Client: The target is a DUF1433 domain-containing protein from Bacillales. Its site mixes nonpolar strand residues with charges of both signs, so a nanobody must cover greasy surface without stranding polar groups away from water.

Target sequence: MLRRILLLVLAALILQGCNDMSKEEKEEIVEKSTESAVQYFKEQKGWNVVINEHEFTDRTDGTEIFLFGYEKGNKDNKVHAMVNFAEGKYEVSLIGFDEDK

Starting nanobody: EVQLVESGGGLVKPGGSLRLSCAASGFISGIKYMAWFRQAPGKEREFVSAITKGGFLFYVDSVKGRFTISRDNAKNSLYLQMNSLRAEDTAVYYCAAGNKGPDLAEDYDYWGQGTLVTVSS

A model of the two together, with the target as the first chain:
């Protein structure tokens, strides 16, 4: 009885970090996801972008962040990127852009 | 409730073009995303392109430069212009509407019946 309770407490402590992200973890995700998105727009479109908004979502079991911004020097060229940050891999899954571009 | 009806599918040779249409009816003012998905024989339904209420466009990489998504708000219609068609574009194409995101099938609550596109020599 006591041995089982100890094991459940240890398991709960280990698992606590998987479901609740700290402020520091969220800031790291935003920073690294922004780096990946900026590089992606440069490589795929030749655009230097500024990312100035983000939104965490519950899509993909909470492993995806939406990023918003614009082309540097051309604020009318709005951009959107989705980055999957699962397993410490900051991979752009999709980009969105203004229908006039 | 939203209803979607696709049209414009057919048989076309590689390098050819088709334009798909999707007529939407019902309560569409609350819809954030409209999209095209496709399903090839023996494969899962996959994302092709989406457009947001605000006018953002999304494309899967394999169709960039060849396909153009557009809409006509006065006719409540969504379109997919498909150029430079290839054999691997053969699929049933579905129109979808939803609010959760642009590119996952589970993002979409409303689906049309599909229209068949066959690209063959």
């Amino acid at each position: 009885m006591l041995r089982r309770i100890l094991l459940l407490v240890l398991a709960a402590l280990i698992l606590q970090g998987c479901n609740d992200m700290s402020k520091e973890e969220k800031e790291e995700i935003v920073e690294k996801s922004t780096e990946s998105a900026v590089q992606y727009f440069k490589e795929q479109k030749g655009w230097n972008v500024v990312i100035n908004e983000h939104e965490f979502t519950d899509r993909t079991d909470g492993t995806e962040i939406f990023l918003f911004g614009y082309e540097k020097g051309n604020k009318d060229n709005k951009v959107h990127a989705m980055v999957n940050f699962a397993e410490g891999k900051y991979e752009v899954s999709l980009i969105g852009f203004d229908e006039d571009k | 409730e939203v209803q979607l009806v696709e049209s414009g599918g057919g048989l076309v040779k590689p390098g050819g073009s088709l334009r798909l249409s999707c007529a939407a009816s019902g309560f569409i003012s609350g819809i954030k995303y409209m999209a095209w998905f496709r399903q090839a024989p023996g494969k899962e339904r996959e994302f092709v392109s989406a457009i947001t209420k605000g006018g953002f466009l999304f494309y899967v990489d394999s169709v960039k430069g060849r396909f153009t998504i557009s809409r006509d708000n006065a006719k409540n219609s969504l379109y997919l212009q498909m150029n430079s068609l290839r054999a691997e574009d053969t699929a049933v194409y579905y129109c979808a509407a939803g609010n959760k995101g642009p590119d996952l099938a589970e993002d979409y609550d409303y689906w049309g019946q599909g229209t068949l596109v066959t690209v063959s020599s």

Consultant: The structures here are computed rather than measured, as is every verdict on whether a mutation strengthens, weakens or preserves binding. Numbering runs sequentially along each chain, without an antibody scheme.

Client: What does F58Y do in the binder's CDR2?

Consultant: It is predicted to improve binding. Phenylalanine lies against target H80, L94, I95 and G96. Tyrosine keeps those contacts and adds a hydrogen bond to H80, the likely source of the gain, while binder F56 also comes to touch H80. This mutant becomes the running best.

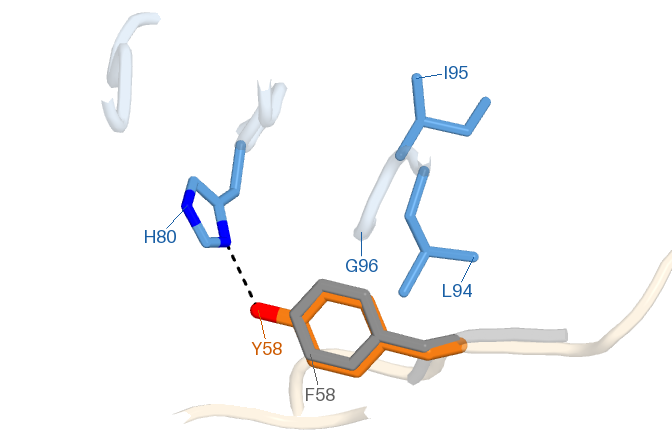
F58Y beside H80, L94, I95 and G96, with the old side chain gray, the new one orange and target residues blue. Only one of the repeated predictions is pictured each time, with dashes for its possible hydrogen bonds; the text counts only contacts that most of the models share.

Client: Building on that, what about L57M/Y58W?

Consultant: Predicted affinity is far lower. Binder L57 pairs its backbone with target F97 and touches F97 and E99, but the mutant has no reliable placement. Tryptophan may be too bulky beside target H80, though methionine could share the blame.

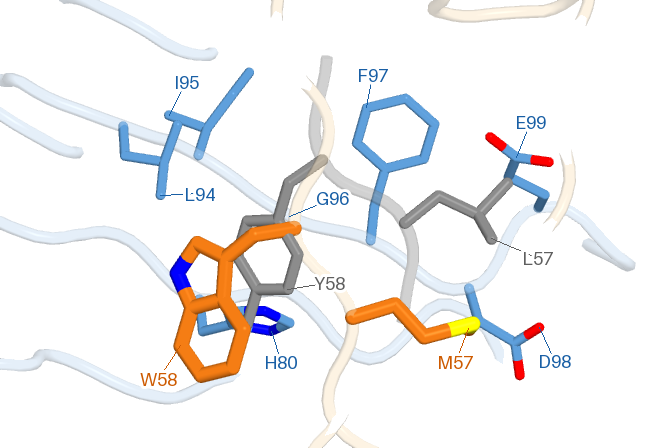
L57M/Y58W near target H80, L94, F97 and E99.

Client: And L57I/Y58F?

Consultant: The predicted effect is negative. Isoleucine keeps the backbone bond to target F97 and the contact with E99, but stops packing against F97. Phenylalanine gives up the hydrogen bond to target H80. Either loss could matter.

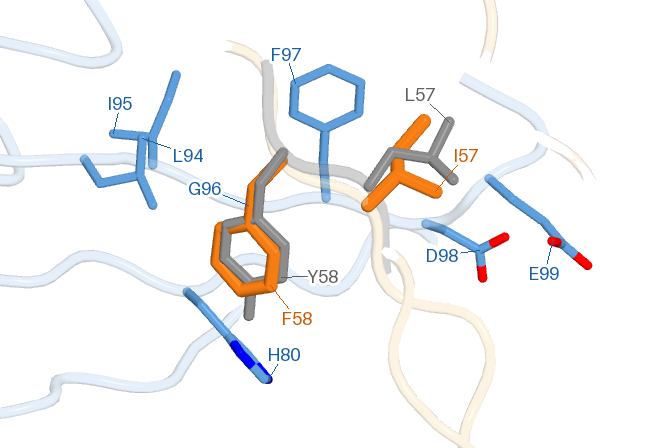
L57I/Y58F near target H80, G96, F97 and E99.

Client: How does L57T/Y58F compare with the running best?

Consultant: The modelled interface deteriorates sharply, leaving no dependable pose. Threonine resembles isoleucine in its branching but is smaller and polar. Since both mutants carry F58, the larger setback suggests that threonine is less suited to the surface around target F97.

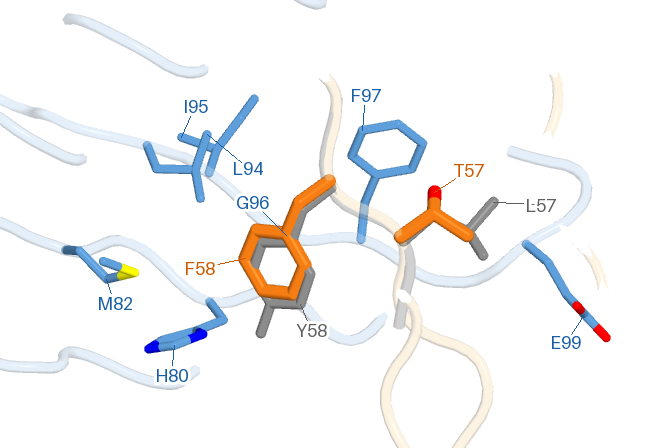
L57T/Y58F laid onto the earlier design's pose, near target H80, M82 and F97.

Client: What happens with L104G in CDR3?

Consultant: It is predicted to impair binding severely. Leucine rests against target R59, which glycine hardly reaches. Binder P102 also loses target M82, and a new hydrogen bond from framework D61 to target Y40 does not compensate. Removing the side chain probably costs packing and may loosen the loop.

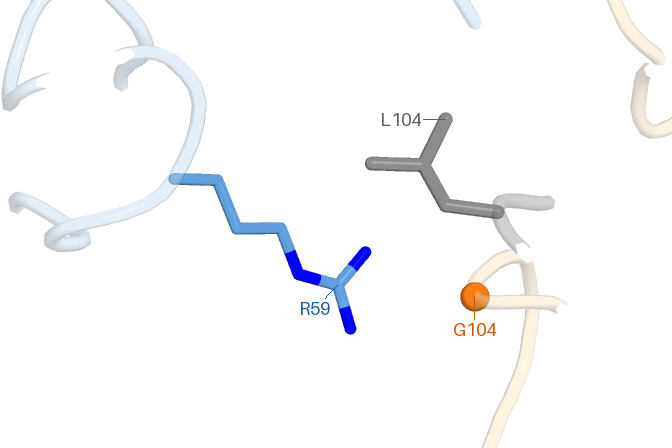
L104G beside target R59.

Client: What about L57Y/G101D, spanning both loops?

Consultant: Predicted affinity is about the same. Tyrosine preserves leucine's contacts. Glycine only grazes target R59 and F66, and aspartate finds no steady partner. Binder F56 gains target G96, and binder Y59 and D61 gain hydrogen bonds to target I95 and Y40. Meanwhile, binder Y58 leaves target L94 and I95, and binder P102 leaves M82. These shifts may cancel, and F58Y alone remains the running best.

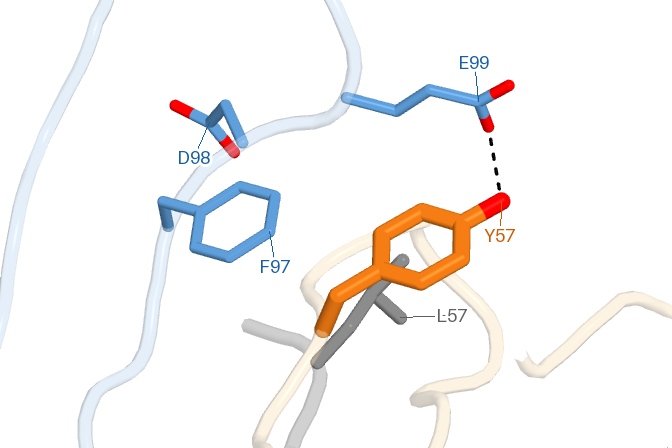
L57Y beside target F97, D98 and E99.

Client: And L57F/G101E?

Consultant: The modelled interface improves, making this the running best. Phenylalanine retains the backbone bond and packing with target F97 but loses E99, while glutamate has no stable contact. Binder F56, Y59 and D61 make the same gains as in the previous mutant. Binder G55 loses its backbone bond to target E99, and binder Y58 and P102 lose target I95 and M82, respectively. The contacts do not clearly explain the gain, and neither mutation can take sole credit.

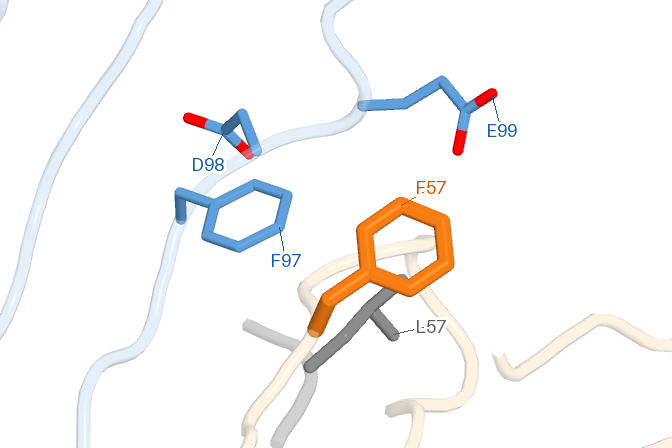
L57F beside target F97, D98 and E99.

Client: From there, what does G55D/F57D do?

Consultant: The predicted effect is strongly negative, with no trustworthy pose. Binder G55 sits just within reach of target D98, and F57 covers target F97. The aspartates remove that ring and put negative charge near target D98 and E99, so both repulsion and lost packing are plausible.

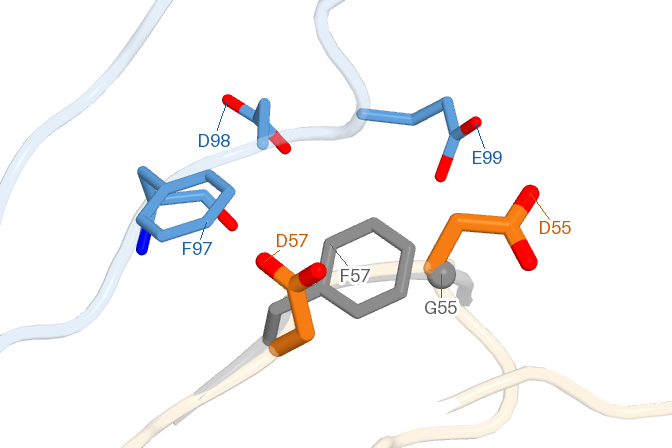
G55D/F57D laid onto the earlier design's pose, near target F97, D98 and E99.

Client: How about G55F/L104E?

Consultant: Predicted affinity is much lower, and the binder cannot be placed with confidence. Glycine may allow a backbone shape near target D98 that phenylalanine resists. Glutamate could attract target R59, but it replaces leucine's nonpolar contact there. The two effects cannot be separated.

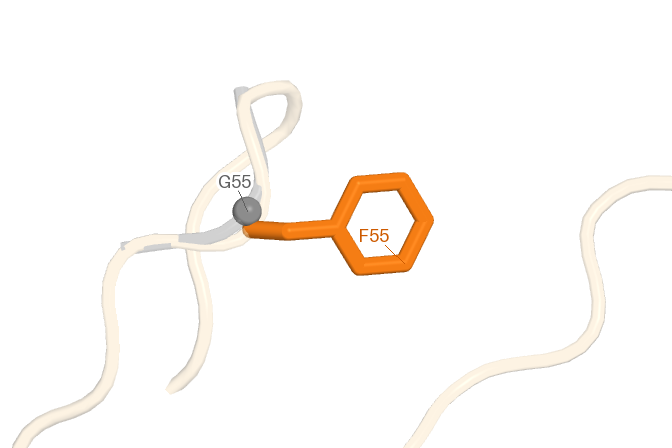
G55F laid onto the earlier design's pose, with no target residue close enough to draw.

Client: What of F56V/Y59F, both in CDR2?

Consultant: This pair is predicted to impair binding greatly, and no credible pose emerges. Binder F56 spans target K78, H80, G96, F97 and D98, a patch that valine is probably too small to cover. Binder Y59 touches target F97 and bonds to I95 through its backbone. Phenylalanine could in principle do both, but its share of the loss is unknown.

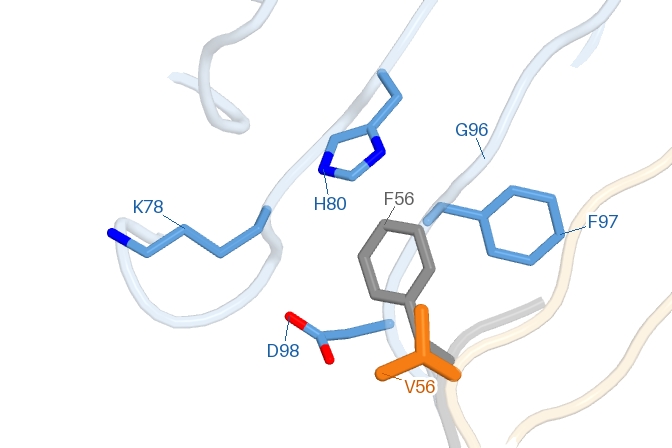
F56V laid onto the earlier design's pose, near target K78, H80 and F97.

Client: And F56L alone?

Consultant: The modelled interface deteriorates badly, with no settled pose. Leucine is still hydrophobic, so greasiness alone seems insufficient. The patch between target K78, H80 and F97 apparently needs the broad, flat face of a ring.

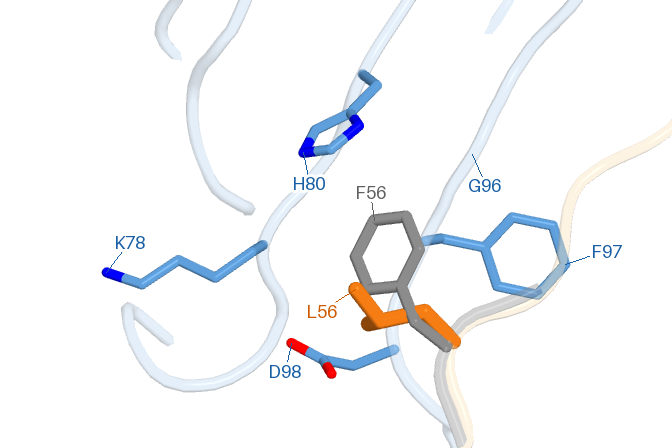
F56L laid onto the earlier design's pose, near target K78, H80 and F97.

Client: What does F57V do?

Consultant: Predicted affinity is far higher, and this becomes the running best. Valine keeps the backbone bond and packing with target F97 and adds contact with E99, while binder G55 regains its backbone bond to E99. A compact, nonpolar, beta-branched residue favors an extended strand and may let the backbones pair more neatly. Leucine makes the same contacts, however, so they may be only part of the explanation.

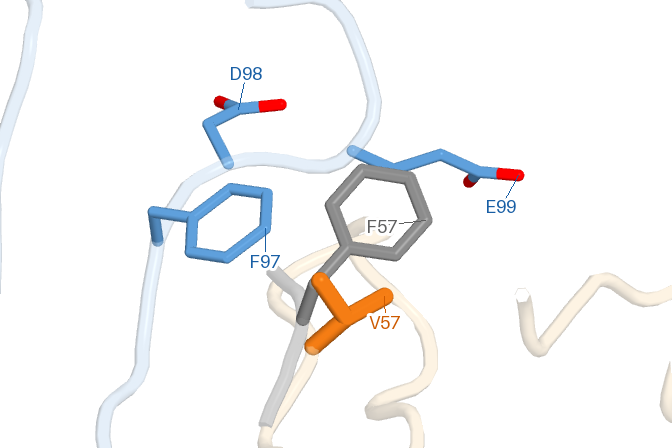
F57V beside target F97, D98 and E99.

Client: With that in place, what about V57Y/E101Q?

Consultant: It is predicted to impair binding. Tyrosine holds on to target F97 but loses E99, and binder G55 loses its bond there too. In the running best, binder E101 now forms a salt bridge with target R59, which neutral glutamine only brushes. Either mutation could be responsible.

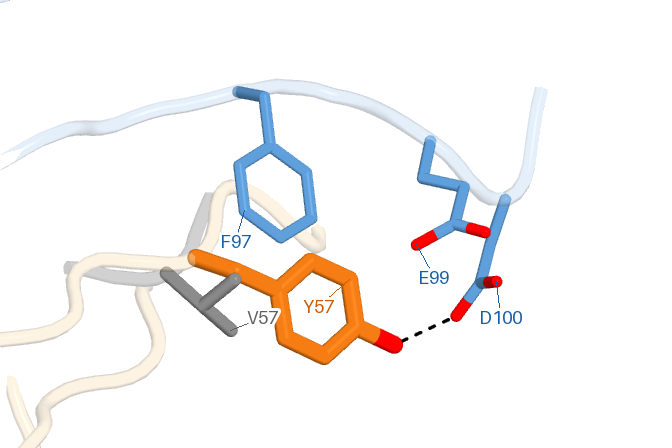
V57Y beside target F97, E99 and D100.

Client: How does F56D fare?

Consultant: The predicted effect is heavily negative, and the pose becomes uncertain. Although target K78 offers a positive charge, aspartate cannot reproduce the ring's packing across H80, G96 and F97, and target D98 may repel it.

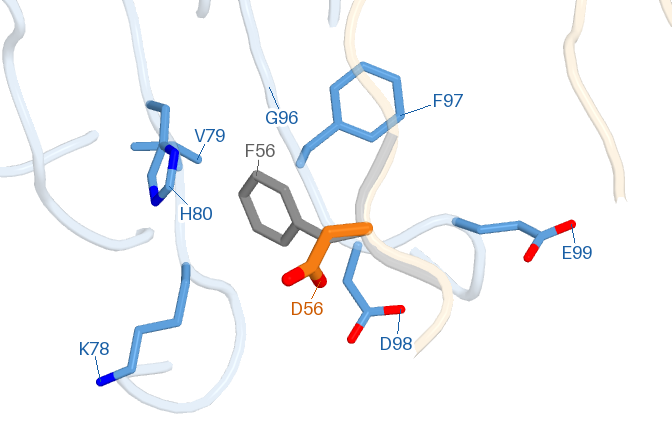
F56D laid onto the earlier design's pose, near target K78, H80, F97 and D98.

Client: And L104W?

Consultant: Predicted binding is essentially unchanged. Tryptophan lies against target R59, as leucine does, and also reaches T60. The extra surface brings no evident benefit, so leucine stays.

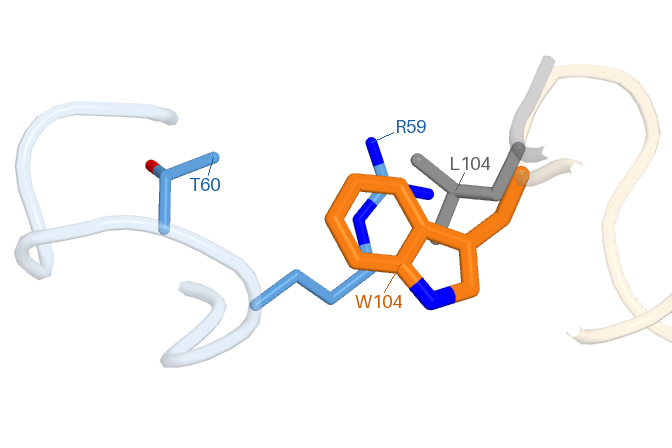
L104W beside target R59 and T60.

Client: What about Y58F by itself?

Consultant: Predicted affinity is lower. Tyrosine hydrogen-bonds to target H80 and contacts H80 and G96, whereas phenylalanine sits against L94 and G96 and loses H80. The residues differ only by a hydroxyl, which supports the idea that this bond is useful.

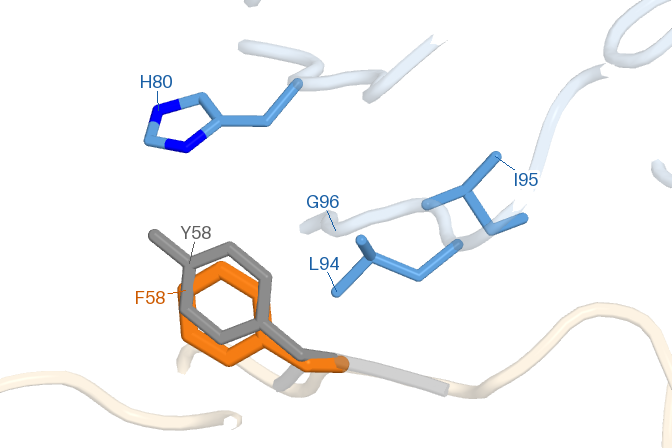
Y58F beside target H80, L94, I95 and G96.

Client: And Y58F/Y59W?

Consultant: The modelled interface deteriorates greatly, with no reliable pose. The loss exceeds that of Y58F alone, which suggests an added cost from tryptophan. Its larger ring may fit poorly against target F97 and disturb the backbone bond that binder Y59 makes with target I95.

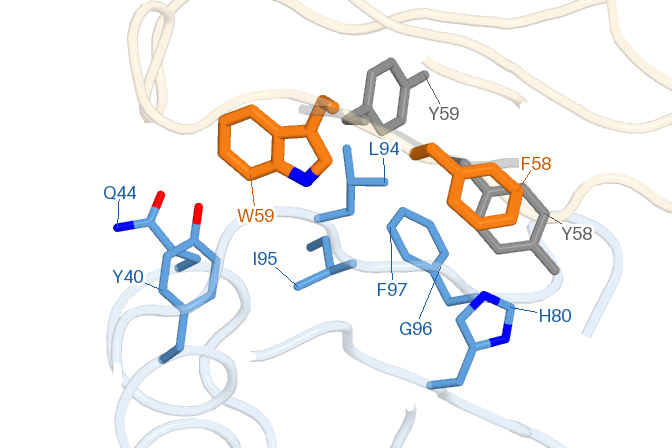
Y58F/Y59W laid onto the earlier design's pose, near target Y40, H80, I95 and F97.

Client: What does L104Y do?

Consultant: The predicted effect is roughly neutral, so leucine is retained. Tyrosine maintains the packing against target R59. Binder E101 loses its salt bridge to that arginine without an apparent penalty, which suggests the bridge is dispensable in this setting.

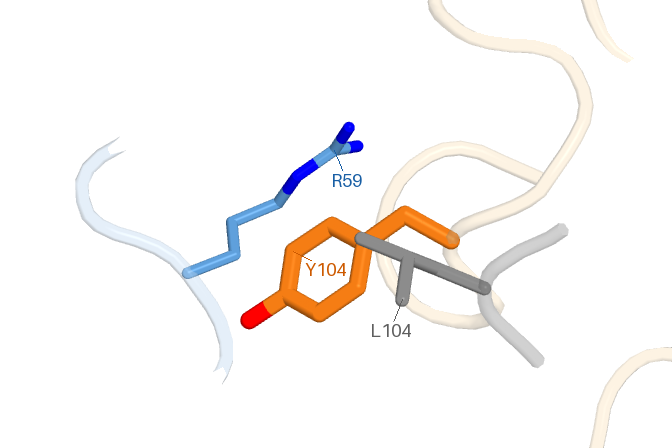
L104Y beside target R59.

Client: Which design comes out best overall?

Consultant: The one carrying L57V/F58Y/G101E relative to the start, with a confidently modelled interface and far higher predicted affinity than the starting nanobody.

Its sequence: EVQLVESGGGLVKPGGSLRLSCAASGFISGIKYMAWFRQAPGKEREFVSAITKGGFVYYVDSVKGRFTISRDNAKNSLYLQMNSLRAEDTAVYYCAAGNKEPDLAEDYDYWGQGTLVTVSS

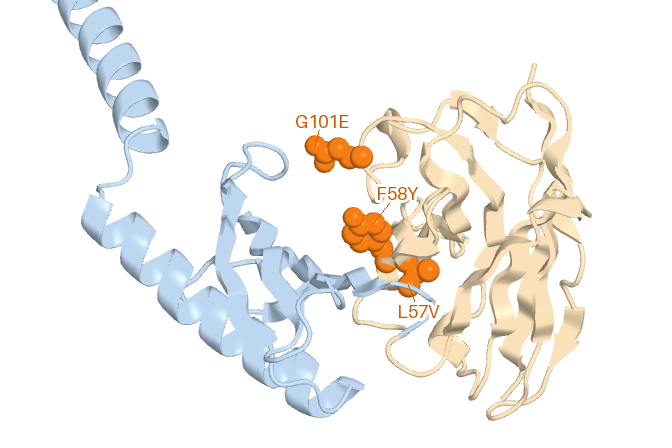
The whole final complex, with the target pale blue, the binder pale orange and the side chains of L57V/F58Y/G101E as orange spheres.

Client: So what does this target want from a binder?

Consultant: The predictions favor backbone pairing along its strand and adjoining loop, with binder G55, V57, Y59 and D61 bonding to target E99, F97, I95 and S93. Along that stretch they favor phenylalanine at 56 for broad packing, compact nonpolar valine at 57, and tyrosine at 58 for its bond to target H80. Keeping G55 and Y59 looks prudent, though neither is mutated alone.

In CDR3, binder E101 and D103 offer negative charge to target R59, although the separate value of E101 is uncertain. Position 104 needs a substantial side chain against that arginine, with leucine, tyrosine and tryptophan serving about equally. The framework contributes too, with F47 against target L94, D61 bonding to Y40, and K64 against Y40 and Q44.

The predictions argue against removing the ring at 56, the hydroxyl at 58 or the side chain at 104. Paired mutations also caution against tryptophan at 58 or 59, threonine at 57, and aspartates facing target D98 and E99.